The target is glycerol-3-phosphate cytidylyltransferase.

Target sequence: MKKVITYGTFDLLHKGHVRLLKRAKALGDHLTVCLSSDEFNAEKGKKAYTSYEDRKYILEAIKYVDEVIPETNWDQKIHDVQDRDIDVFVMGDDWKGKFDFLKDYCEVVYLPRTEGISTTKIKEDLGLTDTEDWKA

Starting antibody Fv, numbered sequentially along each chain: VH: EVQLVESGGGLVQPGGSLRLSCAASGFTYKSYALHWVRQAPGKGLEWVAVVGPTRTSTNYADSVKGRFTISADTSKNTAYLQMNSLRAEDTAVYYCSRGPPRSILSLHYWGQGTLVTVSS VL: DIQMTQSPSSLSASVGDRVTITCRASQDIYMLLAWYQQKPGKAPKLLIYSSSKLDSGVPSRFSGSRSGTDFTLTISSLQPEDFATYYCQQFPFNSFWATFGQGTKVEIK

Predicted structure:
């Protein structure tokens, strides 16, 4: 069984998120999504529009997602990859190169974004652009 | 108990070569990133190079790229810094260092350093 | 490339004083900054990692904080053993490299 992991906030889920999850799942047989907690987002200077529990509930309904676990700190990625026997680590290519330290443990893949959609653009279109915590 | 012991420092002429060793012991895990950090006399700390936990990934400061090569022998828990084409500005105390197990957020363990002097 | 600008380069203080040292990153590094203490002839010692988390065995008079790209090390009540040079270090989460600030020497007044 080939195990895949990805990380993110997944706030205001849109088709770009779903495409990323689909493409991540296609790299293996089992997809774990490590979902940023509200506390960890605050440490990053980020505030999601929806709570961790709501974002988890929505993600667990996505057919490509097999497991959701919390992301609570910057140190957990090596632990997650090793303890779960992860074969492929996946992120969007906005992060290209930034997780290459994981190449010692598993394959690292960066996937291109879906053009024309982002949580930031959705917030702008709805008049919700006064928060700086959209950036990751 | 974690210990890092640097060796191989000494006096060398400009253009010469020197090989530093960092012997590590006392870890509960076998794979850590090992770093070299140097400090010229009276100056601040300068990061030099790293070899990753499985000893396949490396990176270098621009000031040494192309001249220095970091490597490691996982069977000996030892990292090496091969220094070629040495210059006077490479004169420094060279420290090896590592972080906690499975972490990239700090350099918690340090050796005592080994002095490299590049002078005619 | 990320530049770390540390200030002041030196300061003089008395035992019991509150001492503040700052470090500014040239771009966003999140909370990925560590603080080190170094005494003459000794290897550096880690004080704080992830901008605000105390390393094991470090006295509670040391604290760290972050505001955007500005990072602060505070010694709430300076002790005689705190005379040293302090360095910040950014630790980007990509590819195992680091940049140190220039250092701040803390001297007895």
């Amino acid at each position: 069984m080939k195990k895949v992991i990805t990380y993110g906030t997944f706030d205001l889920l849109h088709k770009g998120h779903v495409r990323l999850l689909k493409r991540a799942k296609a790299l293996g047989d089992h997809l774990t999504v490590c979902l940023s907690s509200d506390e960890f987002n605050a440490e990053k200077g980020k505030k999601a529009y929806t709570s961790y529990e709501d974002r988890k509930y929505i993600l667990e309904a996505i057919k490509y997602v097999d497991e959701v676990i919390p992301e609570t700190n910057w140190d957990q990625k090596i632990h997650d990859v090793q303890d779960r026997d992860i074969d492929v680590f996946v992120m969007g290519d906005d992060w290209k190169g930034k997780f290459d330290f994981l190449k010692d443990y598993c394959e690292v893949v960066y996937l291109p974004r879906t053009e024309g959609i982002s949580t930031t653009k959705i917030k702008e279109d709805l008049g919700l652009t006064d928060t700086e915590d959209w950036k990751a | 108990e974690v210990q890092l012991v640097e060796s191989g420092g000494g006096l060398v002429q400009p253009g010469g070569s020197l090989r530093l060793s960092c012997a590590a012991s006392g870890f509960t895990y076998k794979s850590y990133a090992l770093h070299w950090v140097r400090q010229a006399p009276g100056k601040g700390l300068e990061w030099v190079a790293v070899v990753g936990p499985t000893r396949t990934s490396t990176n270098y400061a621009d000031s040494v790229k192309g001249r220095f090569t970091i490597s490691a022998d996982t069977s000996k828990n030892t990292a090496y810094l091969q220094m070629n084409s040495l210059r006077a500005e490479d004169t420094a105390v060279y420290y090896c260092s590592r972080g906690p197990p499975r972490s990239i957020l700090s350099l918690h363990y340090w050796g005592q350093g080994t002095l490299v002097t590049v002078s005619s | 490339d990320i530049q770390m600008t540390q200030s002041p380069s030196s300061l003089s203080a008395s035992v019991g004083d509150r001492v503040t040292i700052t470090c500014r990153a040239s771009q966003d590094i999140y909370m990925l900054l560590a603080w080190y203490q170094q005494k003459p002839g000794k290897a550096p010692k880690l004080l704080i990692y992830s901008s605000s988390k105390l390393d094991s065995g470090v006295p509670s008079r040391f604290s760290g904080s972050r505001s955007g790209t500005d990072f602060t090390l505070t010694i709430s009540s300076l002790q005689p053993e705190d005379f040293a040079t302090y360095y910040c270090q950014q630790f980007p989460f990509n590819s195992f490299w680091a940049t140190f600030g220039q250092g701040t020497k803390v001297e007895i007044k």

All structures and outcomes here are computed by structure prediction rather than measured.

The first candidate alters the binder by heavy-chain R102V and light-chain L32T, and its predicted grip on the target loosens. In the starting design, which is the initial reference, R102 in CDR-H3 lies against target I78 and H79, hydrogen-bonds to H79 and Q82, and forms a salt bridge with D83. L32 in CDR-L1 rests on target W74. The candidate has no reliable pose. Valine cannot supply arginine's polar bonds and threonine offers less hydrophobic surface than leucine, so either could be responsible.

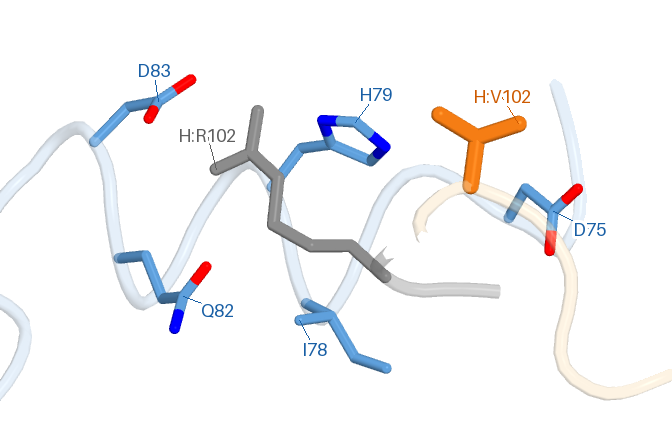
Heavy-chain R102V, laid onto the earlier pose near target H79, Q82 and D83, with the old side chain gray, the new one orange and target residues blue. Only one of the repeated predictions is pictured each time, with dashes for its possible hydrogen bonds; the discussion ignores those that don't recur across predictions.

For predicted binding, heavy-chain S57Y with light-chain N94S is beneficial. In CDR-H2, S57 hydrogen-bonded to target D104, whereas Y57 contacts D100 and F101 and bonds to D104 through its backbone. Heavy-chain T54 and R55 add backbone bonds to D104, while T56 loses its bond there and meets target K103. In CDR-L3, S94 keeps asparagine's contact with target K98 and adds hydrogen bonds to the backbone of G97 and K98. Either the broader ring or the closer-fitting serine may help, and the pair becomes the reference.

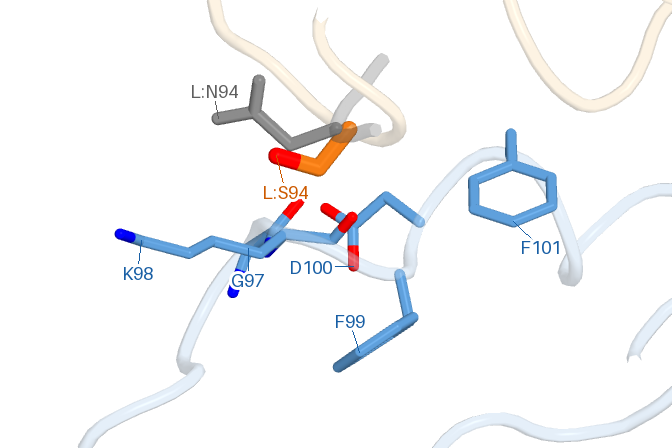
Light-chain N94S beside the target segment from G97 to F101.

Judged against the reference, heavy-chain L105F confers greatly diminished predicted binding. L105 in CDR-H3 sits against target D75, and with phenylalanine no dependable pose emerges. The larger, rigid ring probably does not fit the space that leucine fills.

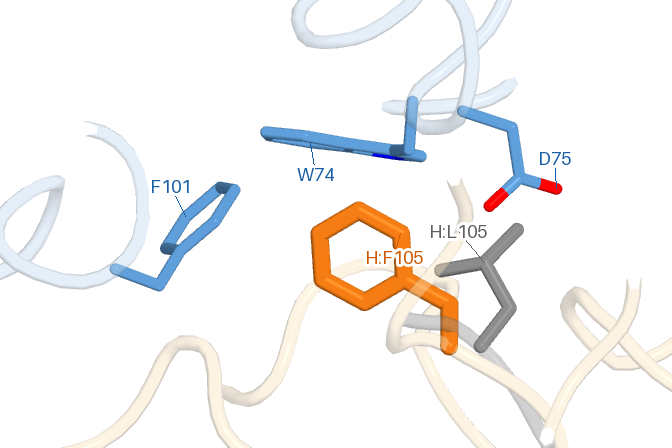
Heavy-chain L105F with target W74, D75 and F101.

If heavy-chain G52E is applied, binding is expected to fall sharply. G52 in CDR-H2 only grazes target D104, and the candidate cannot be placed with confidence. Glutamate would put both bulk and negative charge beside that aspartate, which may disrupt the loop's hold on it.

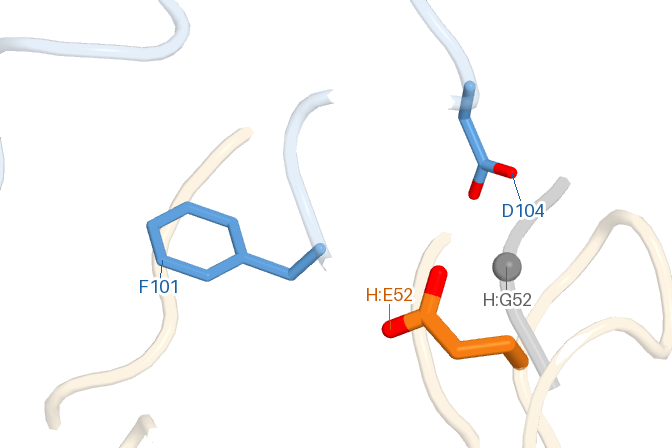
Heavy-chain G52E near target F101 and D104.

The heavy-chain S31Y/R102D mutant is predicted to bind far less avidly than the reference. S31 in CDR-H1 merely brushes target Q82 and Y105, while R102 engages I78, H79, Q82 and D83. No convincing pose remains. Aspartate in place of arginine would turn the attraction to D83 into repulsion, though the bulky Y31 could also contribute.

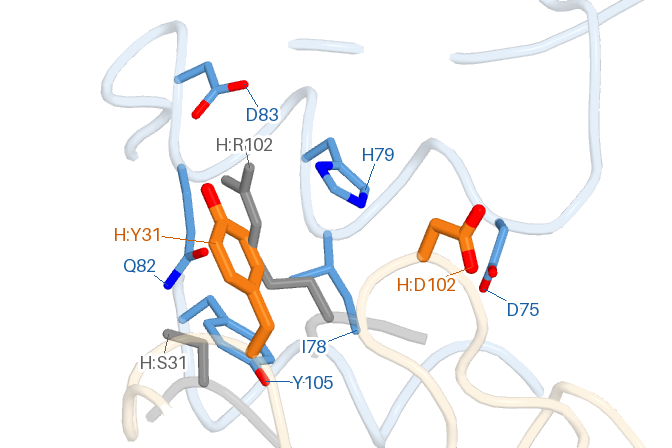
Heavy-chain S31Y/R102D, laid onto the earlier pose near target H79, Q82, D83 and Y105.

The binder is next altered by heavy-chain G52E and light-chain F96Y, and its modelled grip loosens greatly. F96 in CDR-L3 has no persistent target contact in the reference, and the candidate's pose is uncertain. G52E alone already does comparable damage, presumably beside target D104, so this says little about Y96 except that it provides no rescue.

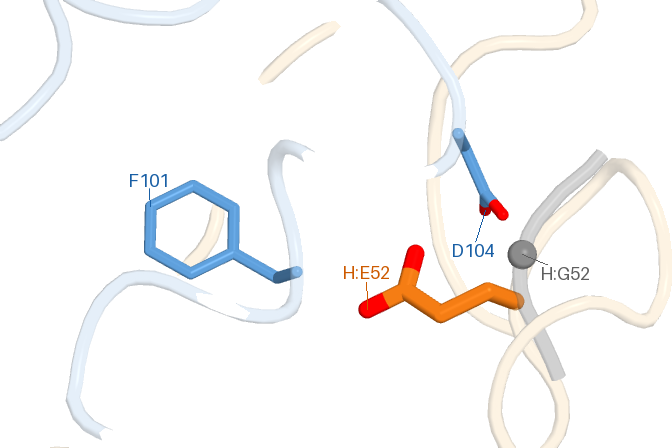
Heavy-chain G52E with target F101 and D104.

For predicted binding, heavy-chain Y57D with light-chain Y30F is strongly detrimental. Y57 covers target D100 and F101 and bonds to D104, while Y30 in CDR-L1 lies on W74 and W95. The candidate yields no trustworthy pose. D57 removes a ring and brings negative charge toward the target's aspartates, which seems more disruptive than losing the Y30 hydroxyl, but the two effects are not separated.

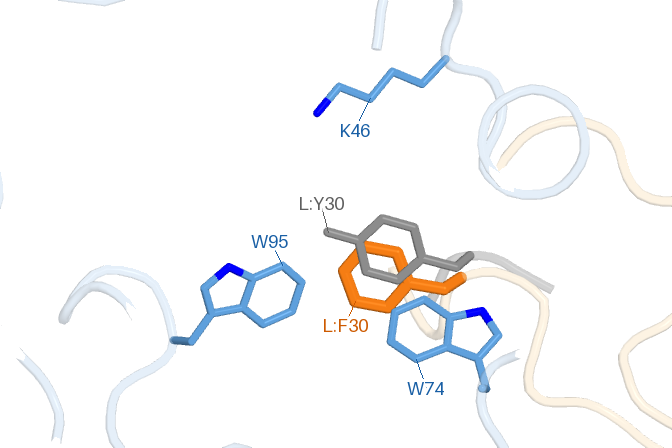
Light-chain Y30F among target K46, W74 and W95.

Judged against the reference, light-chain M31N confers essentially no change in predicted binding. M31 in CDR-L1 leans on target E43, K44 and W74, whereas N31 hydrogen-bonds to W74. The polar bond apparently offsets the lost packing, and the reference keeps methionine.

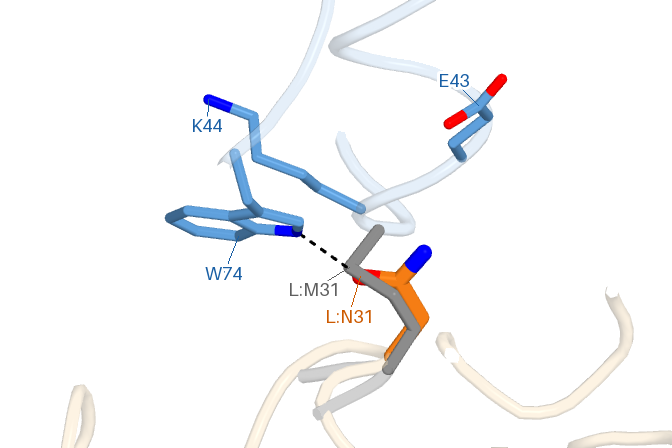
Light-chain M31N beside target E43, K44 and W74.

If heavy-chain R102G and light-chain F96L are applied, predicted binding drops steeply. Glycine removes the side chain that spans target I78, H79, Q82 and D83, and no reliable pose is found. F96 has no lasting contact to lose. Together with the valine and aspartate candidates, this suggests that the arginine matters, although each replacement comes with a second substitution.

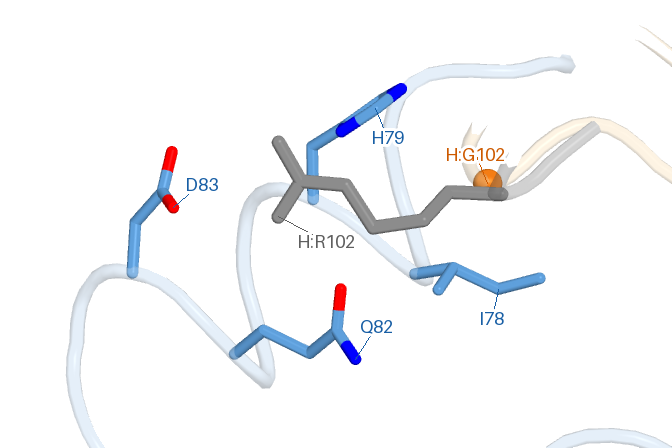
Heavy-chain R102G facing target I78, H79, Q82 and D83.

The heavy-chain I104V mutant is predicted to bind about as avidly as the reference. Both residues at this CDR-H3 position contact target F101 and hydrogen-bond to D75 through their backbone. Isoleucine's extra carbon seems dispensable, but removing it gains nothing and I104 stays.

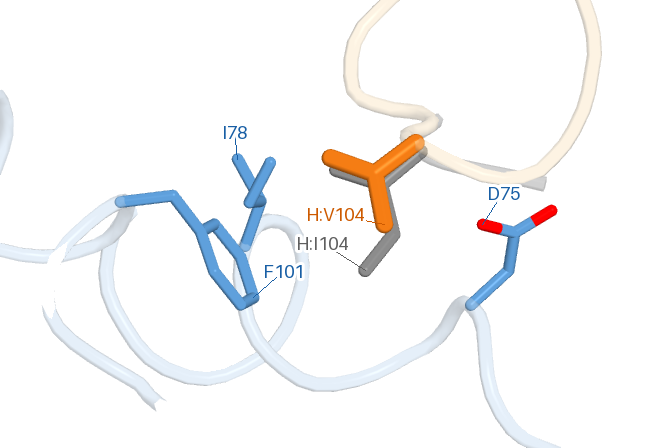
Heavy-chain I104V with target D75, I78 and F101.

The binder is altered by heavy-chain A33Y and light-chain F93Y, and its predicted grip tightens. A33 in CDR-H1 made no consistent contact, whereas Y33 reaches target I78 and F101 and hydrogen-bonds to the F101 backbone. In CDR-L3, F93 touched target W74, W95, K98 and F99. Y93 instead contacts W74, F99 and F101 and bonds to the W74 backbone. Heavy-chain T56 gains a backbone bond to target D104, while I104 loses its bond to D75. Tyrosine plausibly suits both sites because its ring covers hydrophobic surface while its hydroxyl can reach exposed backbone. The credit cannot be divided, and both substitutions enter the reference.

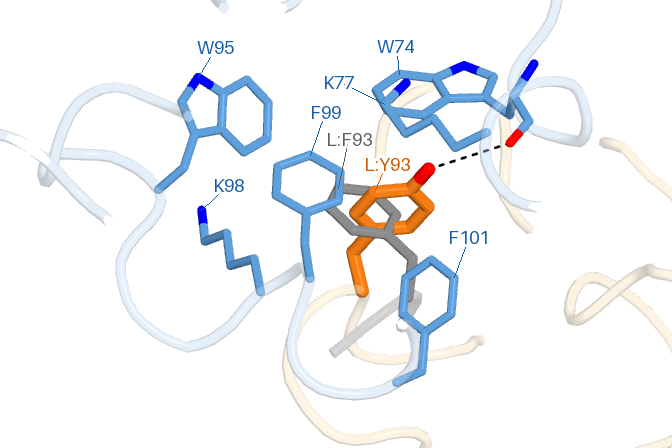
Light-chain F93Y among target W74, W95, K98, F99 and F101.

For predicted binding, heavy-chain T56K is beneficial. K56 in CDR-H2 retains threonine's packing and backbone bond with target D104 but gives up contact with K103, and neighbouring heavy-chain Y57 now also rests on D104. A positive charge may suit this acidic patch, although no salt bridge appears and the contacts only partly explain the gain. K56 is carried forward.

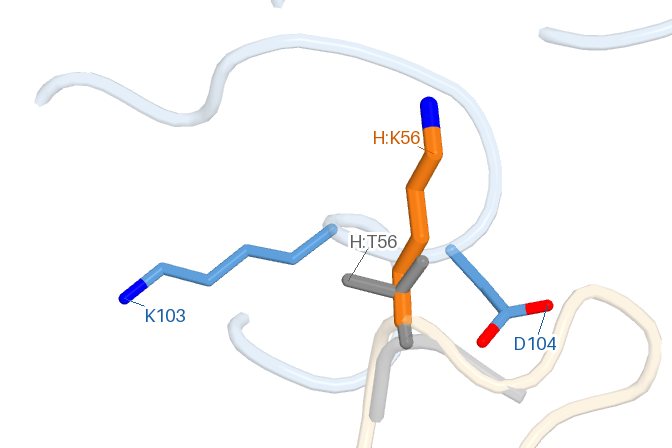
Heavy-chain T56K beside target K103 and D104.

Judged against the reference, heavy-chain S103R with light-chain M31N confers diminished predicted binding. S103 in CDR-H3 hydrogen-bonds to target D75, whereas R103 only presses against it, despite the opposite charges. N31 bonds to target E43 and W74, and light-chain K53 and R66 gain polar contacts with E43 and K44. However, heavy-chain R102 loses its backbone bond to target H79, and P53 leaves D104. Since M31N was neutral on an earlier reference, the long arginine is the likelier cause.

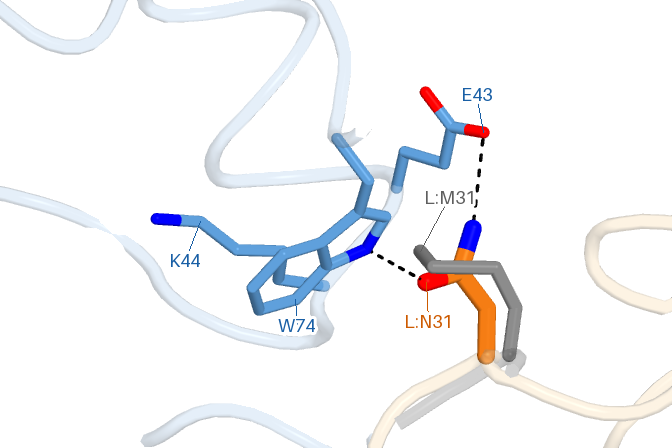
Light-chain M31N with target E43, K44 and W74.

If heavy-chain G52S and light-chain M31N are applied, binding is expected to go down markedly. Unlike glycine, S52 packs against and hydrogen-bonds to target D104, but heavy-chain P53 and Y57 lose their contacts with that residue. N31 bonds to target W74 and the E43 backbone, and the light-chain K53 and R66 contacts appear again. Taken with G52E, this suggests that even a small side chain at position 52 crowds D104, so a new hydrogen bond can cost more than it brings.

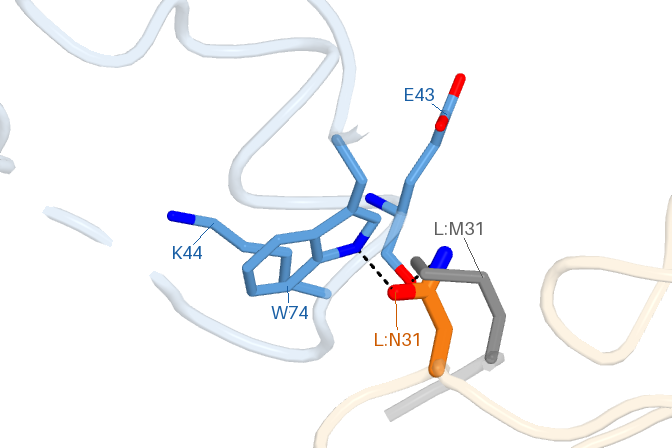
Light-chain M31N near target E43, K44 and W74.

The mutant with heavy-chain S31A and light-chain F96L is predicted to bind much as the reference does. Neither S31 nor A31 keeps a stable target contact, and light-chain position 96 exchanges contact with target G97 for contact with F101. Both positions appear to tolerate these modest changes, and the reference is unchanged.

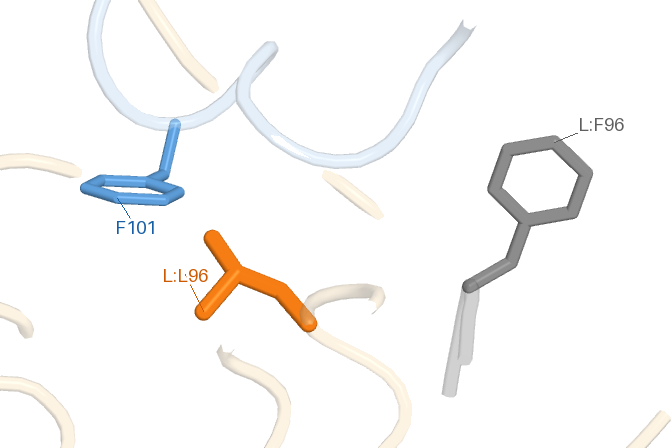
Light-chain F96L near target F101, with the old binder laid onto the new pose.

The best design overall carries heavy-chain A33Y/T56K/S57Y and light-chain F93Y/N94S. It is predicted to bind far better than the start, with a confidently modelled interface.

Final sequence: VH: EVQLVESGGGLVQPGGSLRLSCAASGFTYKSYYLHWVRQAPGKGLEWVAVVGPTRKYTNYADSVKGRFTISADTSKNTAYLQMNSLRAEDTAVYYCSRGPPRSILSLHYWGQGTLVTVSS VL: DIQMTQSPSSLSASVGDRVTITCRASQDIYMLLAWYQQKPGKAPKLLIYSSSKLDSGVPSRFSGSRSGTDFTLTISSLQPEDFATYYCQQFPYSSFWATFGQGTKVEIK

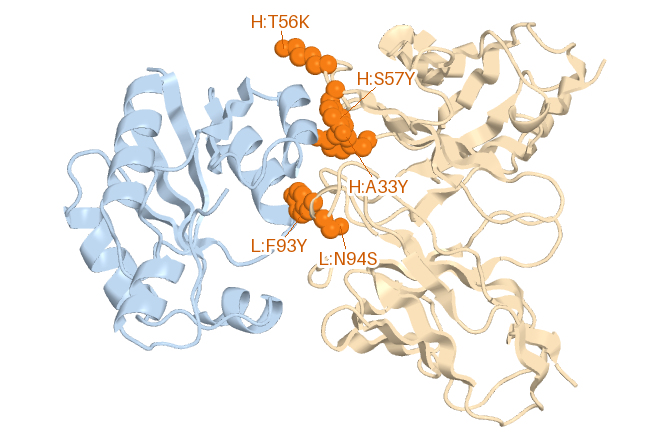
The final complex, with the target pale blue, the binder pale orange and side chains that differ from the start as orange spheres.

On this target, the predictions favor aromatic and aliphatic cover over W74, I78, W95, F99 and F101. Tyrosines at heavy-chain 33 and 57 and light-chain 30 and 93 provide much of it, with Y33 and Y93 also bonding to target backbone. Heavy-chain 104 accepts isoleucine or valine, and light-chain L32 and heavy-chain L105 lie against W74. Light-chain 31 accepts methionine or asparagine. Light-chain S94 arrived in a favorable pair, but shows no steady contact in the final model.

Around the target's acidic residues, the predictions favor heavy-chain R102 reaching H79, Q82 and D83, a small hydrogen-bonding S103 at D75, and a CDR-H2 that holds D104 largely through backbone bonds, with glycine at 52 and lysine at 56. They argue against acidic residues at heavy-chain 52, 57 and 102, shortening R102, and extra bulk at heavy-chain 52, 103 or 105, though several of these changes were seen only in pairs.